# Antibody mutations at the interface with an XRE family regulator

The target is an XRE family transcriptional regulator from Bacillaceae.

Target sequence: MRELNLDDLLELADEEDKLLNKKLKISKIIYETMKERNLSMKKVADQIEGIGSANISRIVHGENYKINALLKVLELLDLELEVVSKKVEK

Starting antibody Fv, numbered sequentially along each chain: VH: EVQLVESGGGLVQPGGSLRLSCAASEFSLSLYDMSWVRQAPGKGLEWVSVIDTEGSTAYADSVKGRFTISRDNSKNTLYLQMNSLRAEDTGVYYCARVWFGTLQYWGQGTLVTVSS VL: DIQMTQSPSSLSASVGDRVTITCQASQDIGTDLNWYQQKPGKAPKLLIFDYLNLQTGVPSRFSASGSGTDFTFTISSLQPEDIATYYCHQHHTVHTTFGQGTRLEIK

Predicted structure:
Amino acid sequence: MRELNLDDLLELADEEDKLLNKKLKISKIIYETMKERNLSMKKVADQIEGIGSANISRIVHGENYKINALLKVLELLDLELEVVSKKVEK
Amino acid sequence: EVQLVESGGGLVQPGGSLRLSCAASEFSLSLYDMSWVRQAPGKGLEWVSVIDTEGSTAYADSVKGRFTISRDNSKNTLYLQMNSLRAEDTGVYYCARVWFGTLQYWGQGTLVTVSS
Amino acid sequence: DIQMTQSPSSLSASVGDRVTITCQASQDIGTDLNWYQQKPGKAPKLLIFDYLNLQTGVPSRFSASGSGTDFTFTISSLQPEDIATYYCHQHHTVHTTFGQGTRLEIK
């Protein structure tokens, strides 16, 4: 078992914040789109088979959710997910 | 879970100053707008101030120029500096985490009493 | 600032009753309205945000309706633990405001 010191714990917390920050950016776009269309979480869930309001709430709040749930919500809202490469100098 | 714990309340004379603290746990303050809301004894809720994730601030007219909201992300703590206190500032002060204008999570509050 | 007027200021109802509280805004706020519950001696708790969205963990007996200037909050079957003061809250502007509150008692 690896020993964790204070610096390691601070670095792990920083990475969790980066992950959450990215999810919150996705959440912002989704929730803003929902508000523009006057869609509650329940109304969104009702239009997607197999998706409940709890799944929508997790997406909106940057919690843990399955990628399939996110993609179904994006499709309903006419949004697309695009993955781009970062260039890294060796 | 998300926790917010206010401190720094107490008895102070009119014209005095207090600094309130709100310690956050289980989430990073830097990722959310944060707000202060107060409640005079036996009265309703009154918004006081907000600070957004970029550091921009806003204040209720009743406190503008006297109160300053700030945060220290390294301590995961929100502050409210209250100067030139008046009797009408008496009340319980809550900090709250904000999501799209909604006060999602609230602390337990800290009592400020301004009495001559 | 946008004025929020709640009705009634207080009410008393029996367990199992349907309870309705109204909130009127002095101007159109769209769906930018929340409802909070505050039990005696406790901090407020979010129940419903942005018109219809039930916060996680909030029982389904709580609901809301309305838009624009007229909003309604409903408890479909009152329970003993619902003794509280209820507040509406607009966040259409940065200078967000609350209704004066509705005190609900069980009798």

All structures and binding outcomes here are computer predictions, not measurements.

## The light-chain loops and heavy CDR-H3

The first design mutates L to I at light position 52, where the leucine rests against target S40. Predicted affinity is essentially unchanged, and the starting design remains the running best. Isoleucine also touches S40, so the two isomers appear interchangeable here.

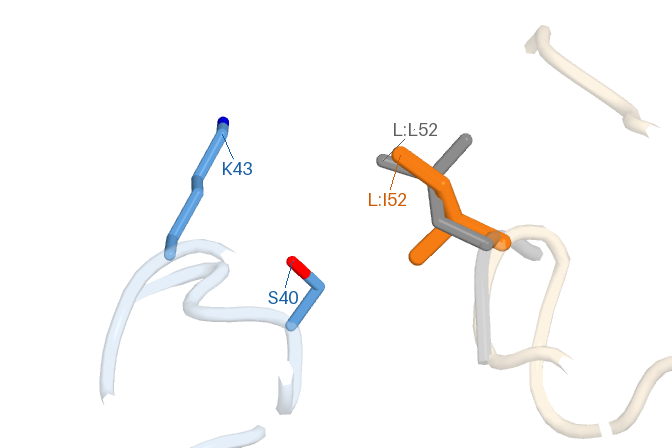
Light L to I at position 52 beside target S40 and K43, with the old side chain gray, the new one orange and target residues blue. In every panel, a dashed line is a polar contact in that particular model; the text counts only contacts that most of the models share.

The next design combines F to R at heavy position 100, D to E at light 32 and N to P at light 53. Heavy F100 lies against target K28 and Y31, and light D32 forms a salt bridge with target K35. Light N53 hydrogen-bonds to target Y31 and the M41 backbone while touching S40 and M41. Predicted affinity decreases sharply, and no reliable binding arrangement emerges. Proline cannot supply asparagine's hydrogen bonds, and arginine may be repelled by K28, but the effects cannot be separated.

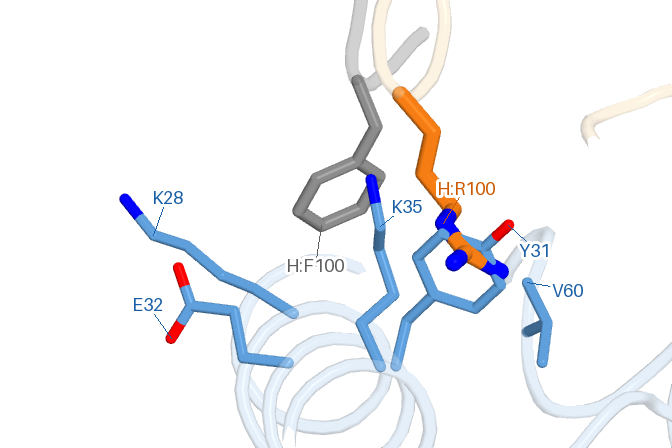
Heavy F to R at position 100, laid onto the earlier design's pose, with target K28, Y31, E32, K35 and V60.

## Heavy CDR-H1 and CDR-H3

Heavy S30 has no stable contact with the target. With S to K at position 30, predicted affinity increases, making this the running best. The lysine forms salt bridges with target D14 and D17, although heavy W99 loses contact with target H61. A long, positive side chain probably suits acidic residues that serine cannot reach.

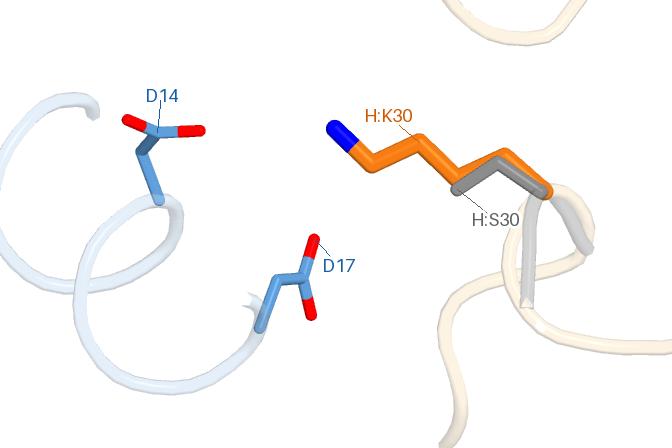
Heavy S to K at position 30, with target D14 and D17.

In the running best, heavy F100 touches target K28, Y31 and E32. Mutating F to L at position 100 increases predicted affinity again, and the leucine is carried forward. It touches only Y31, so added contact does not explain the gain. A smaller hydrophobic group may fit more easily beside the charged residues.

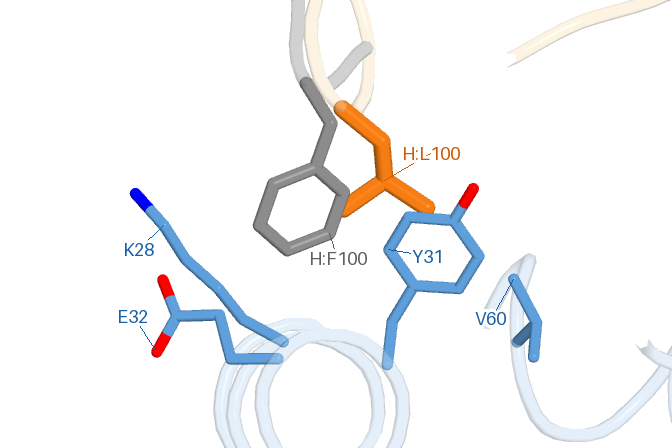
Heavy F to L at position 100, with target K28, Y31, E32 and V60.

Another design joins L to Y at heavy position 31, W to Y at heavy 99 and N to L at light 53. Heavy L31 sits against target D17, L20 and N21, while heavy W99 touches target L24 and hydrogen-bonds to the V60 backbone. Light N53 bonds to target Y31 and M41. The decrease in predicted affinity is large, and the antibody cannot be placed with confidence. Crowding at 31, loss of the indole at 99 or loss of the amide at 53 could each contribute.

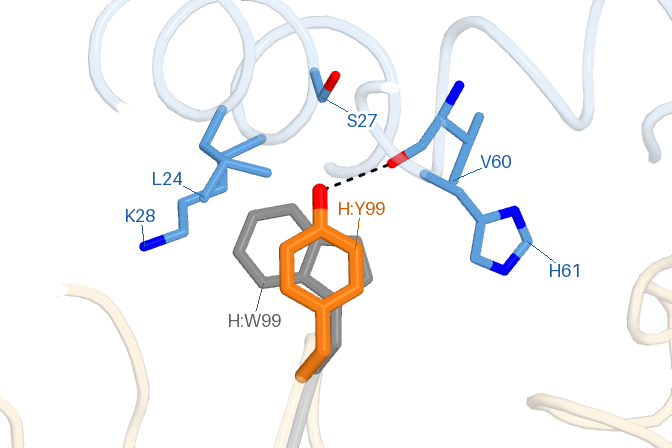
Heavy W to Y at position 99, with target L24, S27, K28, V60 and H61.

## Light CDR-L2 and the flanking loops

Light Y51 makes no lasting target contact, and Y to A at position 51 leaves predicted affinity about level. Alanine makes none either, suggesting that the ring contributes little in this design. The tyrosine stays.

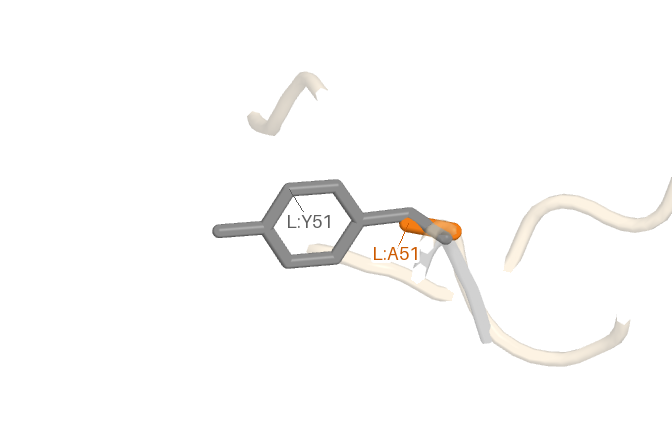
Light Y to A at position 51, with no target residue close enough to draw.

The following design mutates the light chain with D to W at position 50, L to F at 54 and T to Q at 56. Light D50 hydrogen-bonds to target Y31 and pairs with K35, light L54 grazes target M41, and light T56 hydrogen-bonds to target S57. Predicted affinity decreases. The tryptophan lies against target Y31, M34, L39 and S40, but neither F54 nor Q56 holds a contact, and light N53 loses its bond to Y31. The added hydrophobic surface apparently fails to replace the polar interactions, though no mutation is isolated.

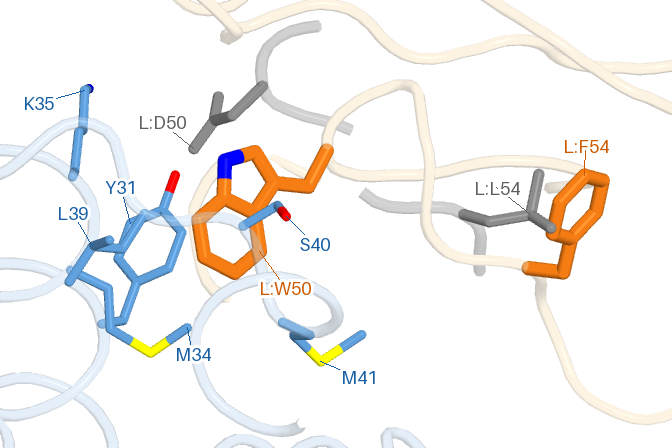
Light D to W at position 50 and L to F at 54, with target Y31, M34, K35, L39, S40 and M41.

Next, L to P at heavy position 31 accompanies D to N at light 32 and D to E at light 50. The leucine touches target D17, L20 and N21, and both aspartates pair with target K35. A steep decrease in predicted affinity follows. Heavy P31 touches target L24 instead, and heavy K30 loses D17. Light N32 only hydrogen-bonds to K35, while light E50 keeps the salt bridge and the bond to target Y31, which light N53 loses. A distorted CDR-H1 and weaker charge pairing are both plausible causes.

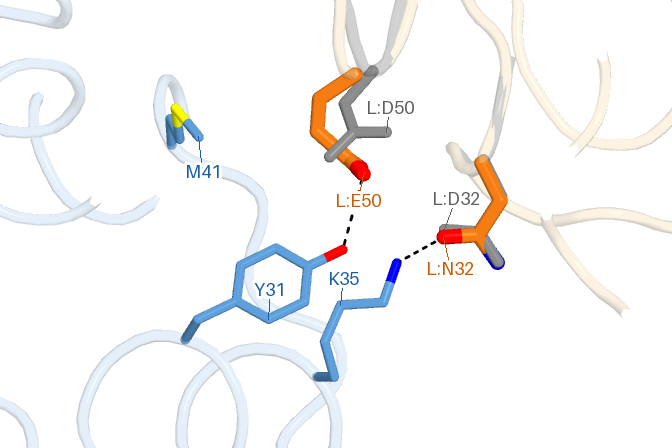
Light D to E at position 50 and D to N at 32, with the old binder laid onto the new pose beside target Y31, K35 and M41.

Light L52, against target S40, is then mutated from L to E. Predicted affinity holds roughly steady, so the running best keeps leucine. The glutamate hydrogen-bonds to S40 and forms a salt bridge with target K43, to which light Y51 now also bonds. These interactions may only repay the cost of displacing water from charged groups.

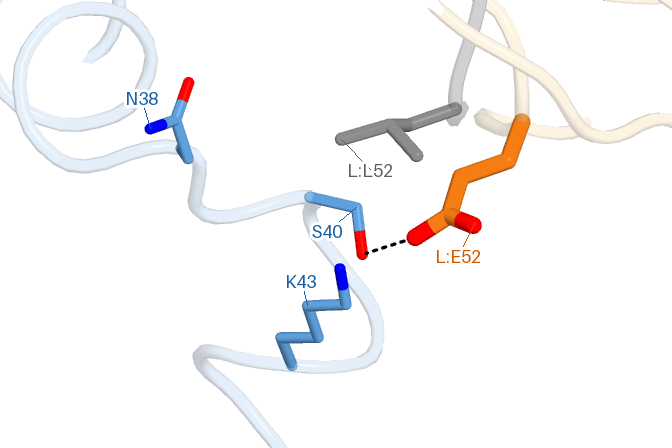
Light L to E at position 52, with target N38, S40 and K43.

A further design carries S to T at heavy position 28, Y to R at heavy 32 and L to P at light 52. The original residues hydrogen-bond to target D17, touch L24 and touch S40, respectively. Here predicted affinity decreases. Each replacement keeps its partner, but heavy K30 loses its salt bridge with D17. That loss, a charge beside hydrophobic L24 or strain from proline could be responsible.

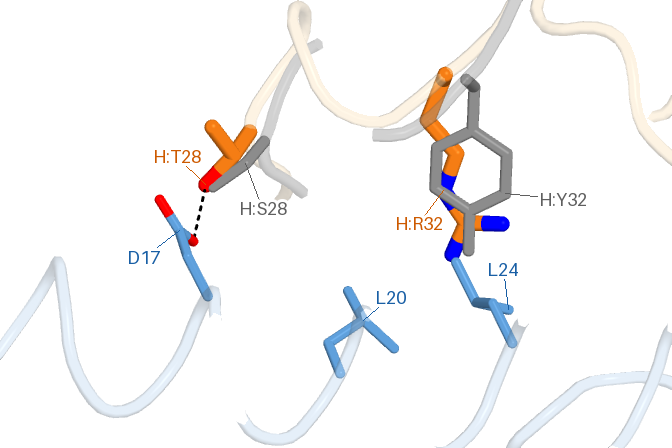
Heavy Y to R at position 32 and S to T at 28, with target D17, L20 and L24.

N to F at light position 53 replaces the amide that bonds to target Y31 and the M41 backbone. On its own, this mutation decreases predicted affinity. The ring spreads across target Y31, M34, K35, S40 and M41, and light Y51 and L52 reach target N38, but the asparagine's hydrogen bonds are gone. Those bonds probably matter more than contact area, consistent with the designs carrying proline or leucine here.

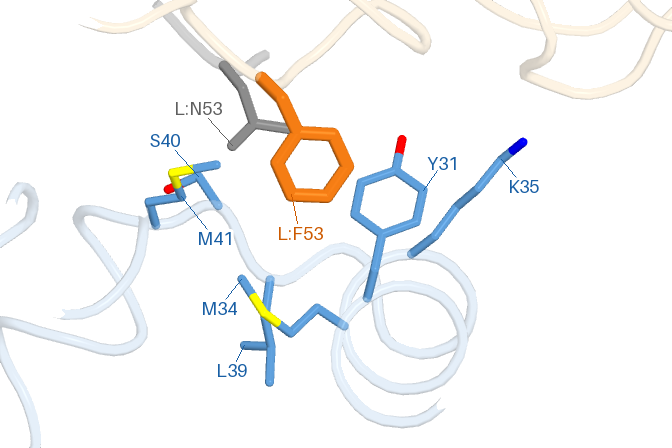
Light N to F at position 53, with target Y31, M34, K35, L39, S40 and M41.

## The interface rim and heavy CDR-H1

Heavy L29 does not engage the target consistently. After L to I at position 29, predicted affinity is much the same, and the mutation is not kept. Isoleucine also makes no stable contact, which likely explains the tolerance.

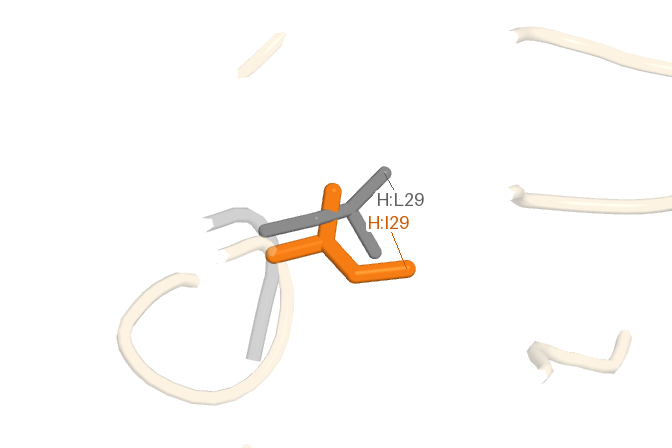
Heavy L to I at position 29, with no target residue close enough to draw.

The next design combines G to D at heavy position 101, Q to F at heavy 104 and L to E at light 52. Heavy G101 has no regular partner, heavy Q104 only brushes target H61, and light L52 touches target S40. Predicted affinity increases, and all three mutations enter the running best. Heavy F104 packs against H61, heavy D101 makes no stable contact, and light E52 again bonds to S40 and K43. Because E52 alone makes little difference, the gain probably involves the heavy mutations. Ring packing on H61 is an attractive explanation, but it is not tested separately.

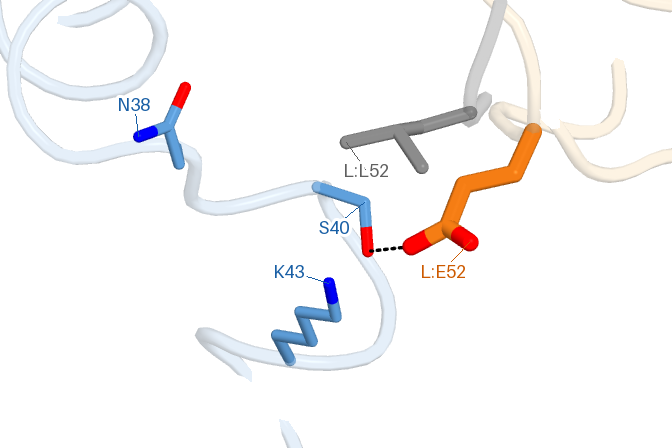
Light L to E at position 52, with target N38, S40 and K43.

Light H92, in CDR-L3, lacks a persistent target contact. H to Y at position 92 has little effect on predicted affinity, and histidine is retained. Tyrosine finds no partner either, so the position appears to lie outside the interface.

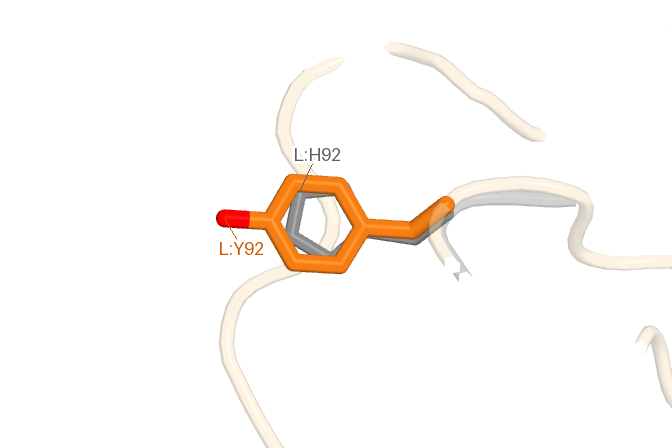
Light H to Y at position 92, with no target residue close enough to draw.

Y to K at heavy position 32 replaces a ring that rests on target L24. Predicted affinity decreases, leaving the running best in place. Lysine still touches L24, but a flexible, charged chain probably suits that hydrophobic surface less well, which also fits the design carrying arginine here.

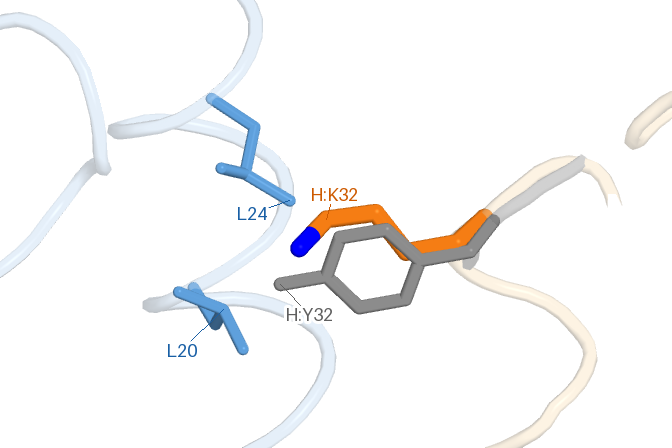
Heavy Y to K at position 32, with target L20 and L24.

## The overall best design

The best design carries heavy K30, L100, D101 and F104 with light E52. Its predicted affinity is far above that of the start, and confidence in its modelled interface is moderate.

Final sequence: VH: EVQLVESGGGLVQPGGSLRLSCAASEFSLKLYDMSWVRQAPGKGLEWVSVIDTEGSTAYADSVKGRFTISRDNSKNTLYLQMNSLRAEDTGVYYCARVWLDTLFYWGQGTLVTVSS VL: DIQMTQSPSSLSASVGDRVTITCQASQDIGTDLNWYQQKPGKAPKLLIFDYENLQTGVPSRFSASGSGTDFTFTISSLQPEDIATYYCHQHHTVHTTFGQGTRLEIK

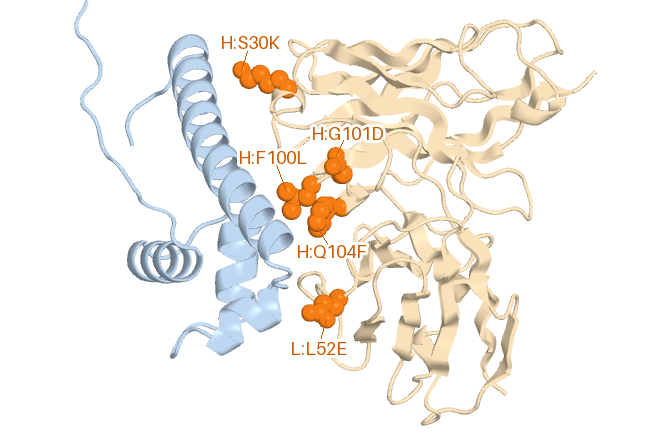
The final complex, with the target pale blue, the binder pale orange and side chains that differ from the start as orange spheres.

## What the target asks of a binder

The predictions favor a positive side chain at heavy 30, opposite target D17, and leucine over phenylalanine at heavy 100, against target Y31. They favor tyrosine at heavy 32 on target L24, and a small hydrogen-bonding amide at light 53 for target Y31 and the M41 backbone.

Support from combined mutations is less direct. It points to aspartates at light 32 and 50 around target K35, leucine at heavy 31 near target L20, tryptophan at heavy 99 between target L24 and V60, and phenylalanine at heavy 104 against target H61. Light 52 accepts leucine, isoleucine or glutamate.

The predictions argue against a positive charge beside target L24 and against trading the polar bonds around target Y31 and K35 for hydrophobic bulk. Proline at heavy 31 or light 52 or 53 also warrants caution, since it appears only in designs with lower predicted affinity, though always alongside other mutations.